Q: A lysine on one strand of the target meets an aspartate and two aromatic rings from an antibody Fv. The target is a GK1464-like domain-containing protein from Priestia.

Target: MEYVKRETAISELTHHMDDILNKYNLQGVSVYEEEGEGNHYYLGYTVKKDDHVFMLNRPYIKDKDGKLAVEKQEWTVQGNEGETNGYTSLEDAFQKIDEIIH

Starting Fv: VH: QVQLVESGGGVVRPGRSLRLSCAASGFTFSDHDMNWVRQAPGKGLEWVAYIWRKGTNKYYRDSVKGRFTISRDDSKNTLYLQMNSLRTEDTAVYYCAREPPYISVGQPTFGALDVWGLGTTVTVSS VL: DIVMTQSPLSLSVTPGEPASISCRSSQSIQLGRRRNFLDWYLQKPGHSPQLLIYLASERFSGVPDRFSGSGSGTEYTLKISRVEAEDVGVYYCMQNLRYPFTFGQGTKLEIK

Predicted structure:
Amino acid sequence: MEYVKRETAISELTHHMDDILNKYNLQGVSVYEEEGEGNHYYLGYTVKKDDHVFMLNRPYIKDKDGKLAVEKQEWTVQGNEGETNGYTSLEDAFQKIDEIIH
Amino acid sequence: QVQLVESGGGVVRPGRSLRLSCAASGFTFSDHDMNWVRQAPGKGLEWVAYIWRKGTNKYYRDSVKGRFTISRDDSKNTLYLQMNSLRTEDTAVYYCAREPPYISVGQPTFGALDVWGLGTTVTVSS
Amino acid sequence: DIVMTQSPLSLSVTPGEPASISCRSSQSIQLGRRRNFLDWYLQKPGHSPQLLIYLASERFSGVPDRFSGSGSGTEYTLKISRVEAEDVGVYYCMQNLRYPFTFGQGTKLEIK
Repeated sequence: MEYVKRETAISELTHHMDDILNKYNLQGVSVYEEEGEGNHYYLGYTVKKDDHVFMLNRPYIKDKDGKLAVEKQEWTVQGNEGETNGYTSLEDAFQKIDEIIH
Repeated sequence: QVQLVESGGGVVRPGRSLRLSCAASGFTFSDHDMNWVRQAPGKGLEWVAYIWRKGTNKYYRDSVKGRFTISRDDSKNTLYLQMNSLRTEDTAVYYCAREPPYISVGQPTFGALDVWGLGTTVTVSS
Repeated sequence: DIVMTQSPLSLSVTPGEPASISCRSSQSIQLGRRRNFLDWYLQKPGHSPQLLIYLASERFSGVPDRFSGSGSGTEYTLKISRVEAEDVGVYYCMQNLRYPFTFGQGTKLEIK
């Protein structure tokens, strides 16, 4: 489990935004972050695809110095109808998004 | 600086057509999704239509579907609203409105209307 | 369609006093824990609308800090800590989570 500064974790996600935007034909993408309970933290994306907005997040753990490490290599998809989890790749998460849109 | 200016409004009879234009300046037009919002005399705001920055995805309020067409010409920095089969209930001031850029870090601004035009008046009466 | 209901529809305030405007949605416009797709707009007399608050609580650039937004789920509030003469106009909430985007009816703010 590798701990990095919050800014480094956000920068890594930001670096991939153009690729994700184009690969999944998104109308928009924003890096998403949210503090959880205790030392839990969530990073990922808010995306607009067609007429829907979704949040895709991955769980992190925060240490005493505020550094973040990926807690689990899974994505959670949050949409209007609720959330689903357990997607081991962004590709799987976006497949679920495509199922919801259709 | 950043500015949107609508034109093409007027007085027409029901069943006729009008084409509204919205001229954009002071920003990169092709980076922004665009919307039309209208306001009937003495009434509130009503969202009308949306067009994606790439021009293919479009959404309309139900009462205008099949009659109104939103389009854009990025080479002219111009948004359009073609209004066919106009009805008296379409009488309003029509605003074009800009959404913020499609990529951001932090708080997503999707669907916010951060710049509004001056409005152009459409009157549909017999 | 998501119906947005504002209250009050009209508000008369003594200068320097606080004001509060409520907006309720017919269904949740919250995505996740913190993302509330609710904007506030001000239309001053004779002018186009202008964005004040986005995502329920984020002040748009240049908006004075006497304006604040809060709420989640289906209930939202715009507060003005000390009303000034320039705050006169009609305030609209709008949801932008789902198409069609929908506005509240408007709240007219006047000075006593």

How should I read the comparisons?

A: Every structure is a computed model, and every binding outcome a prediction. HC and LC mark the antibody's heavy and light chains, each numbered sequentially; residues without a prefix are the target's.

Q: Is the HC F110L mutant, in CDR-H3, a stronger or weaker binder than the start?

A: A weaker one, by prediction. The phenylalanine lies across Gly28, Val29, Thr46, Val47, Lys48 and Val53, whereas leucine reaches only Gly28 and Lys48. The loop also loses hydrogen bonds to Ser30. This patch seems to need a broad ring.

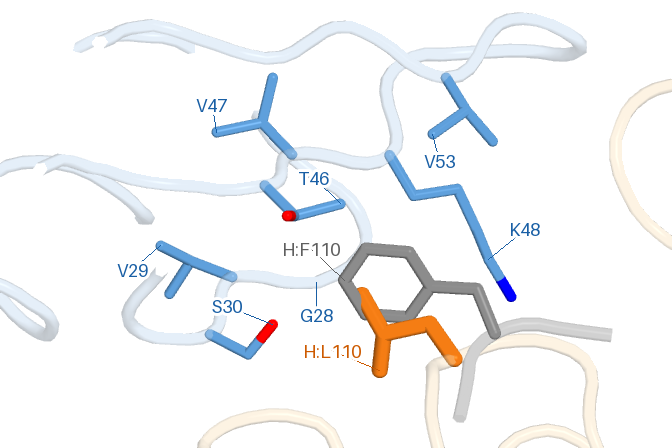
HC F110L near Gly28, Lys48 and Val53, with the old side chain gray, the new one orange and target residues blue. Dashes in these pictures mark polar contacts in a single prediction; the text follows the consensus of the predictions, so the two can differ.

Q: Do HC N57L in CDR-H2 and HC G106F in CDR-H3 loosen the hold?

A: No, the predicted hold is firmer, making this the current lead. HC Leu57 trades a hydrogen bond to Asp50 for packing against Gln27 and Asp50. HC Phe106 gives up glycine's backbone bonds to Ser30 and Val31 but reaches Ile10 and Glu33. Extra buried surface may explain the gain, though neither change is isolated.

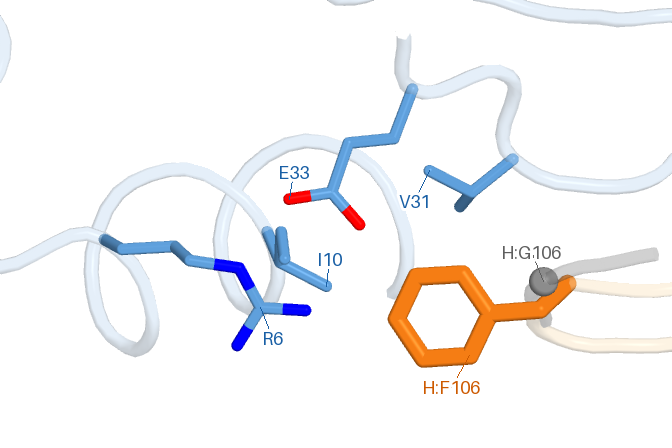
HC G106F beside Ile10, Val31 and Glu33.

Q: Does HC V105I, in CDR-H3, hold on as well as the current lead?

A: About as well, in the models. The backbone bond to Val31 persists, and the longer side chain reaches Thr14 without evident benefit. Ties are not carried forward, so valine stays.

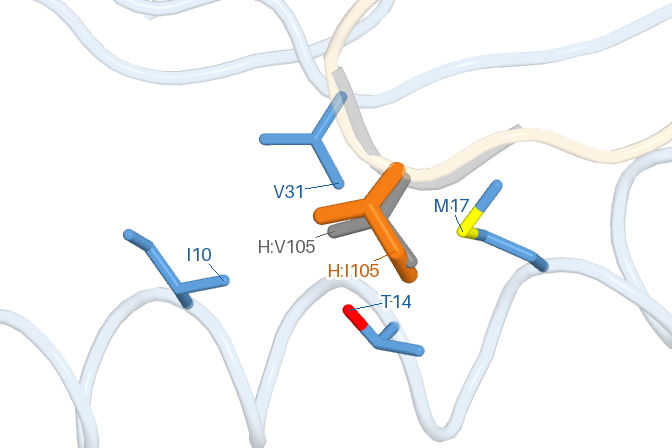
HC V105I beside Thr14 and Val31.

Q: What is the net effect of HC Y50T, in CDR-H2, with HC F110V?

A: A large predicted loss. HC Tyr50 only grazed Gln27 and Lys48, while HC Phe110 covered two strands. Losing the latter ring is a plausible cause, but the mutant cannot be placed reliably on the target, and either change could contribute.

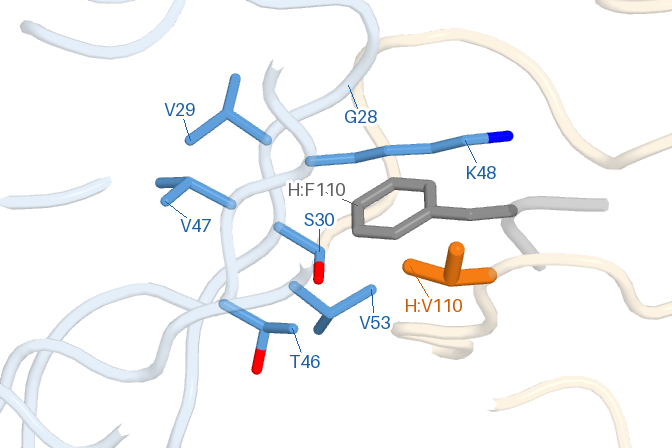
HC F110V with Gly28, Thr46, Lys48 and Val53.

Q: True or false: HC F106I with LC Y99A, in CDR-L3, costs binding.

A: True, and the expected cost is large. Isoleucine keeps neither of the ring's contacts with Ile10 and Glu33. Alanine loses tyrosine's hydrogen bond and packing with Lys48 and only brushes Asp51. New salt bridges to Lys48 from HC Asp33 and HC Glu99 apparently cannot compensate.

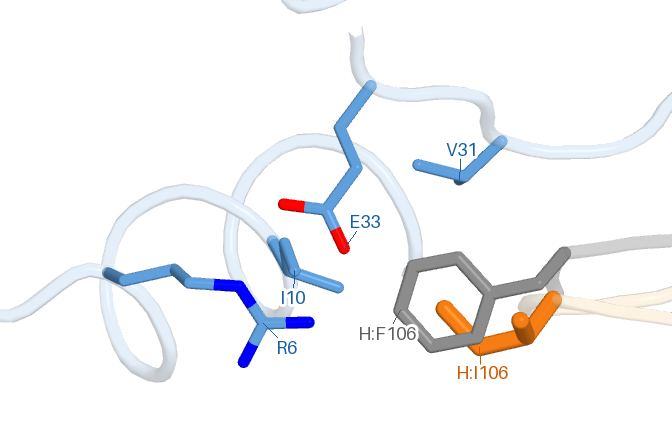
HC F106I with Ile10 and Glu33.

Q: Does HC Y50Q with LC L97D, in CDR-L3, make a stronger or weaker binder?

A: A far weaker one, as modelled. Neither new residue makes lasting contact, so leucine's packing against Val53 disappears. HC Arg53 also loses its bonds to the backbone of Leu26 and Gln27. A charge near nonpolar Val53 may be costly, but so may removing HC Tyr50.

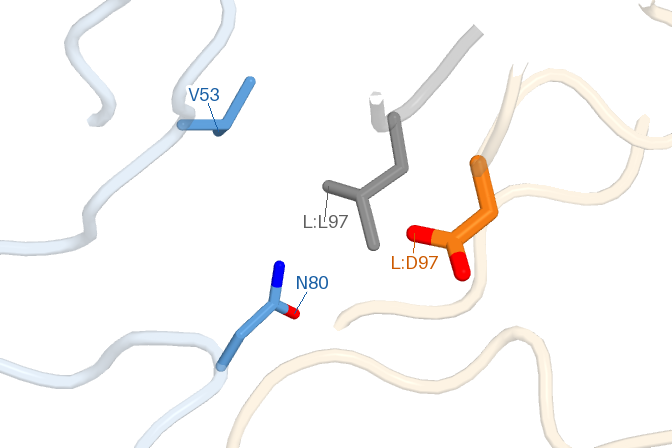
LC L97D with Val53 and Asn80.

Q: Does LC R35I, in CDR-L1, weaken the grip?

A: No, the predicted grip tightens, and the change joins the current lead. Arginine rested against Tyr32 alone; isoleucine meets Tyr32, Thr46 and Met55. A compact, uncharged side chain probably suits this largely nonpolar surface better.

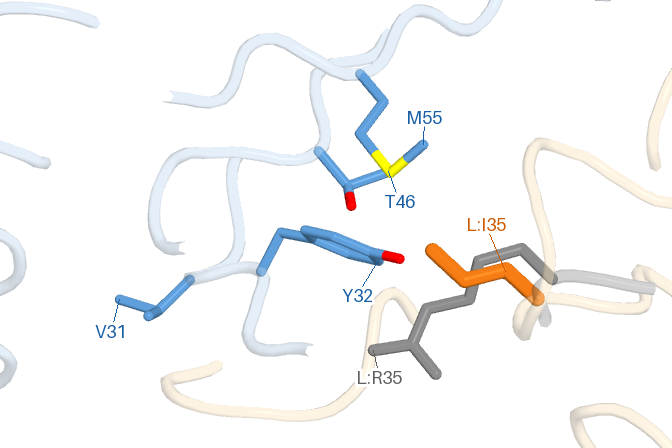
LC R35I beside Tyr32, Thr46 and Met55.

Q: With HC L57K and, in CDR-H3, HC Y102P, does the antibody hold on as well?

A: Yes, it is predicted to do even better, and both changes are kept. Leucine simply lay against Gln27 and Asp50; lysine hydrogen-bonds to Gln27 and the Asn25 backbone and forms a salt bridge with Asp50. Proline preserves tyrosine's Leu21 contact and backbone bond with Val29, and may stiffen the loop. Either could supply the gain.

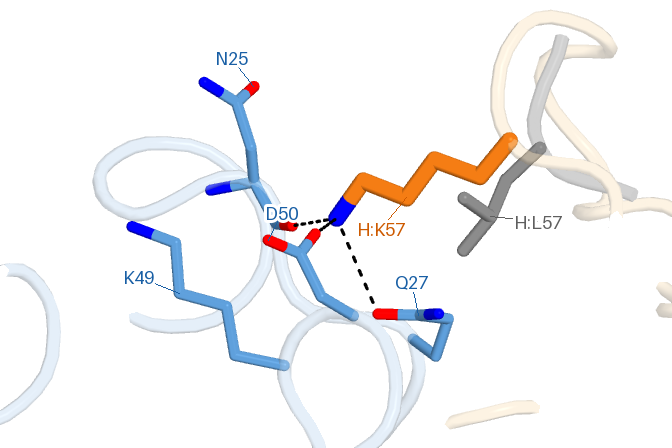
HC L57K beside Asn25, Gln27 and Asp50.

Q: What is the net result of HC Y59P, in CDR-H2, plus HC P102T?

A: A computed loss in binding. HC Pro59 forfeits tyrosine's packing against Asp50 and Asp51 and its bond to the Asp51 backbone. HC Thr102 retains the Leu21 and Val29 contacts and adds Gln27. That points toward the missing tyrosine, though a more flexible CDR-H3 could also matter.

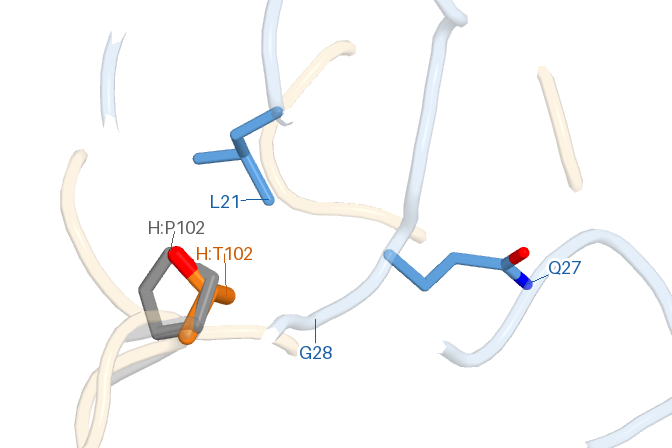
HC P102T beside Leu21 and Gln27.

Q: True or false: HC K57V with HC F106L sacrifices some binding.

A: False; predicted binding is about the same. Valine loses lysine's polar bonds and only skims Gln27 and Asp50. Leucine lets go of Glu33 but still covers Ile10 and Val31, and its backbone bonds to Ser30.

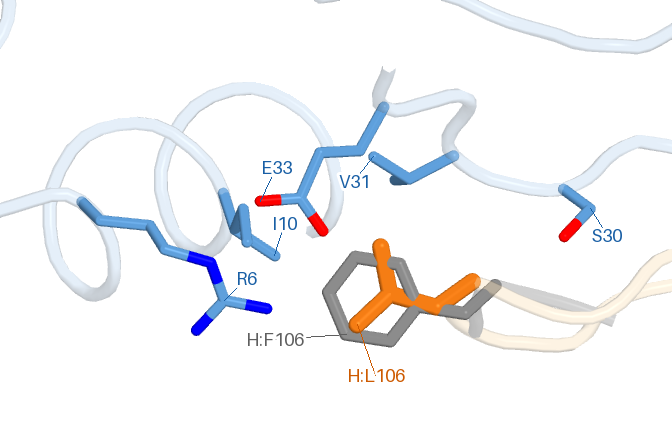
HC F106L beside Ile10, Ser30 and Val31.

Q: Is the mutant pairing HC F106L with HC S104G, in the same loop, stronger or weaker?

A: Neither; it is expected to match the current lead. Leucine again keeps Ile10 and Val31. Glycine makes the same backbone bond to Val29 as serine, suggesting that the serine side chain adds little.

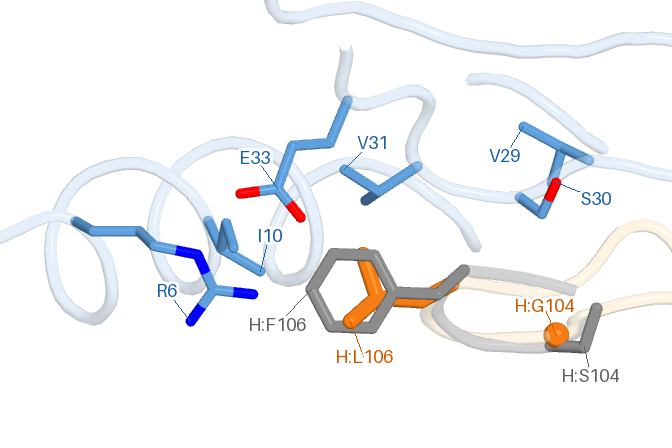
HC F106L and HC S104G with Ile10, Val29 and Val31.

Q: Does HC K57V alone reduce the hold?

A: No, the modelled hold is essentially unaffected. The Asp50 salt bridge and the bonds to Asn25 and Gln27 vanish, while HC Val105 gains contacts with Thr14 and Val31. Lysine's polar bonds may barely repay the cost of shedding water.

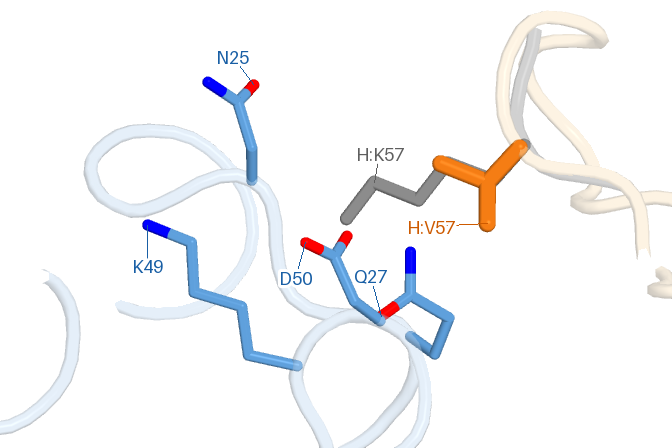
HC K57V with Asn25, Gln27 and Asp50.

Q: Does HC S104L with LC F101Y, in CDR-L3, still bind as well?

A: Yes, about as well, by prediction. Leucine loses serine's backbone bond to Val29, while tyrosine turns a glancing contact with Lys48 into a hydrogen bond. The effects may cancel, or both may be small.

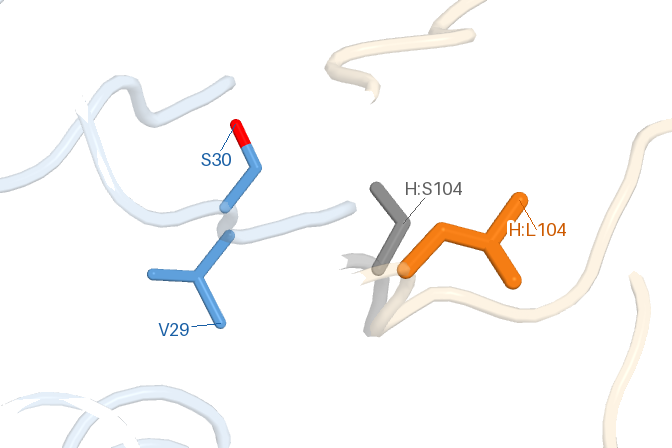
HC S104L beside Val29 and Ser30.

Q: What do LC L31I and LC I35M, both in CDR-L1, do on balance?

A: They have no clear predicted effect. LC Ile31 keeps Val53, Met55 and Gly79, exchanging Phe54 for Asn80. LC Met35 keeps Tyr32, exchanging Thr46 for Met55. This surface seems to accept several hydrophobic shapes.

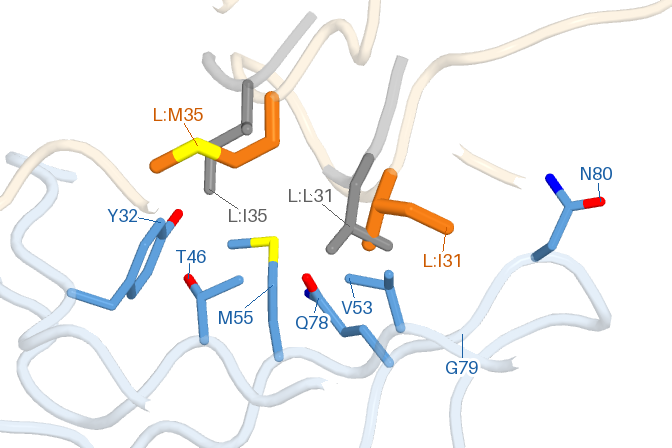
LC L31I and LC I35M with Tyr32, Val53 and Met55.

Q: True or false: HC K57L with HC Q107L, in CDR-H3, gives up binding.

A: False; computed binding is retained. HC Leu57 replaces lysine's polar bonds with simple packing against Gln27 and Asp50, and HC Leu107, like the glutamine, hardly reaches Ser30.

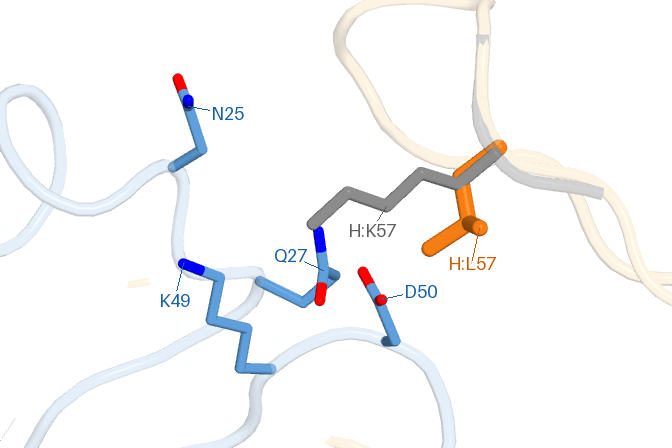
HC K57L beside Gln27 and Asp50.

Q: Which describes HC F106Y with LC L97I: stronger or weaker?

A: Neither; the predictions are about level. Tyrosine keeps Ile10 but loses Val31 and Glu33, while isoleucine settles against Val53, which leucine only grazes in the current lead.

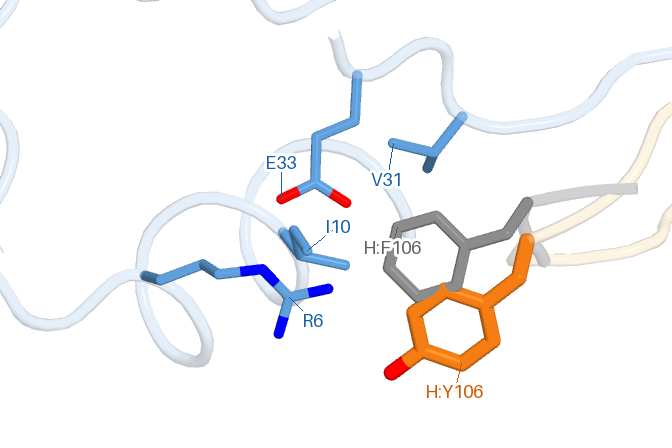
HC F106Y with Ile10, Val31 and Glu33.

Q: Which design comes out best overall?

A: The one carrying HC N57K, HC Y102P, HC G106F and LC R35I. Its interface is modelled with confidence, and it is predicted to bind far better than the start.

Its sequence: VH: QVQLVESGGGVVRPGRSLRLSCAASGFTFSDHDMNWVRQAPGKGLEWVAYIWRKGTKKYYRDSVKGRFTISRDDSKNTLYLQMNSLRTEDTAVYYCAREPPPISVFQPTFGALDVWGLGTTVTVSS VL: DIVMTQSPLSLSVTPGEPASISCRSSQSIQLGRRINFLDWYLQKPGHSPQLLIYLASERFSGVPDRFSGSGSGTEYTLKISRVEAEDVGVYYCMQNLRYPFTFGQGTKLEIK

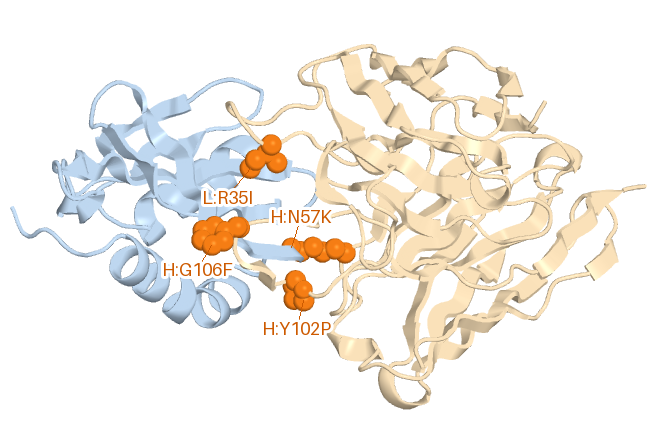
The whole final complex, with the target pale blue, the binder pale orange and side chains that differ from the start as orange spheres.

Q: So what does this target want from a binder?

A: The predictions favor nonpolar cover over its strands: a broad ring at HC Phe110, and a hydrophobic residue such as LC Ile35 against Tyr32. At HC position 106, phenylalanine, leucine and tyrosine all reach Ile10 on the helix, whereas isoleucine, in a double mutant, does not.

They also favor keeping LC Tyr99 against Lys48, HC Tyr59 against Asp50 and Asp51, and HC Pro102 by Leu21, along with HC Tyr50 and a nonpolar LC residue 97, although this evidence comes from paired changes. HC position 57 accepts lysine, valine or leucine, so its salt bridge appears optional.

The changes to avoid, on these predictions, are shrinking HC Phe110, removing those tyrosines and, less certainly, placing a negative charge beside Val53.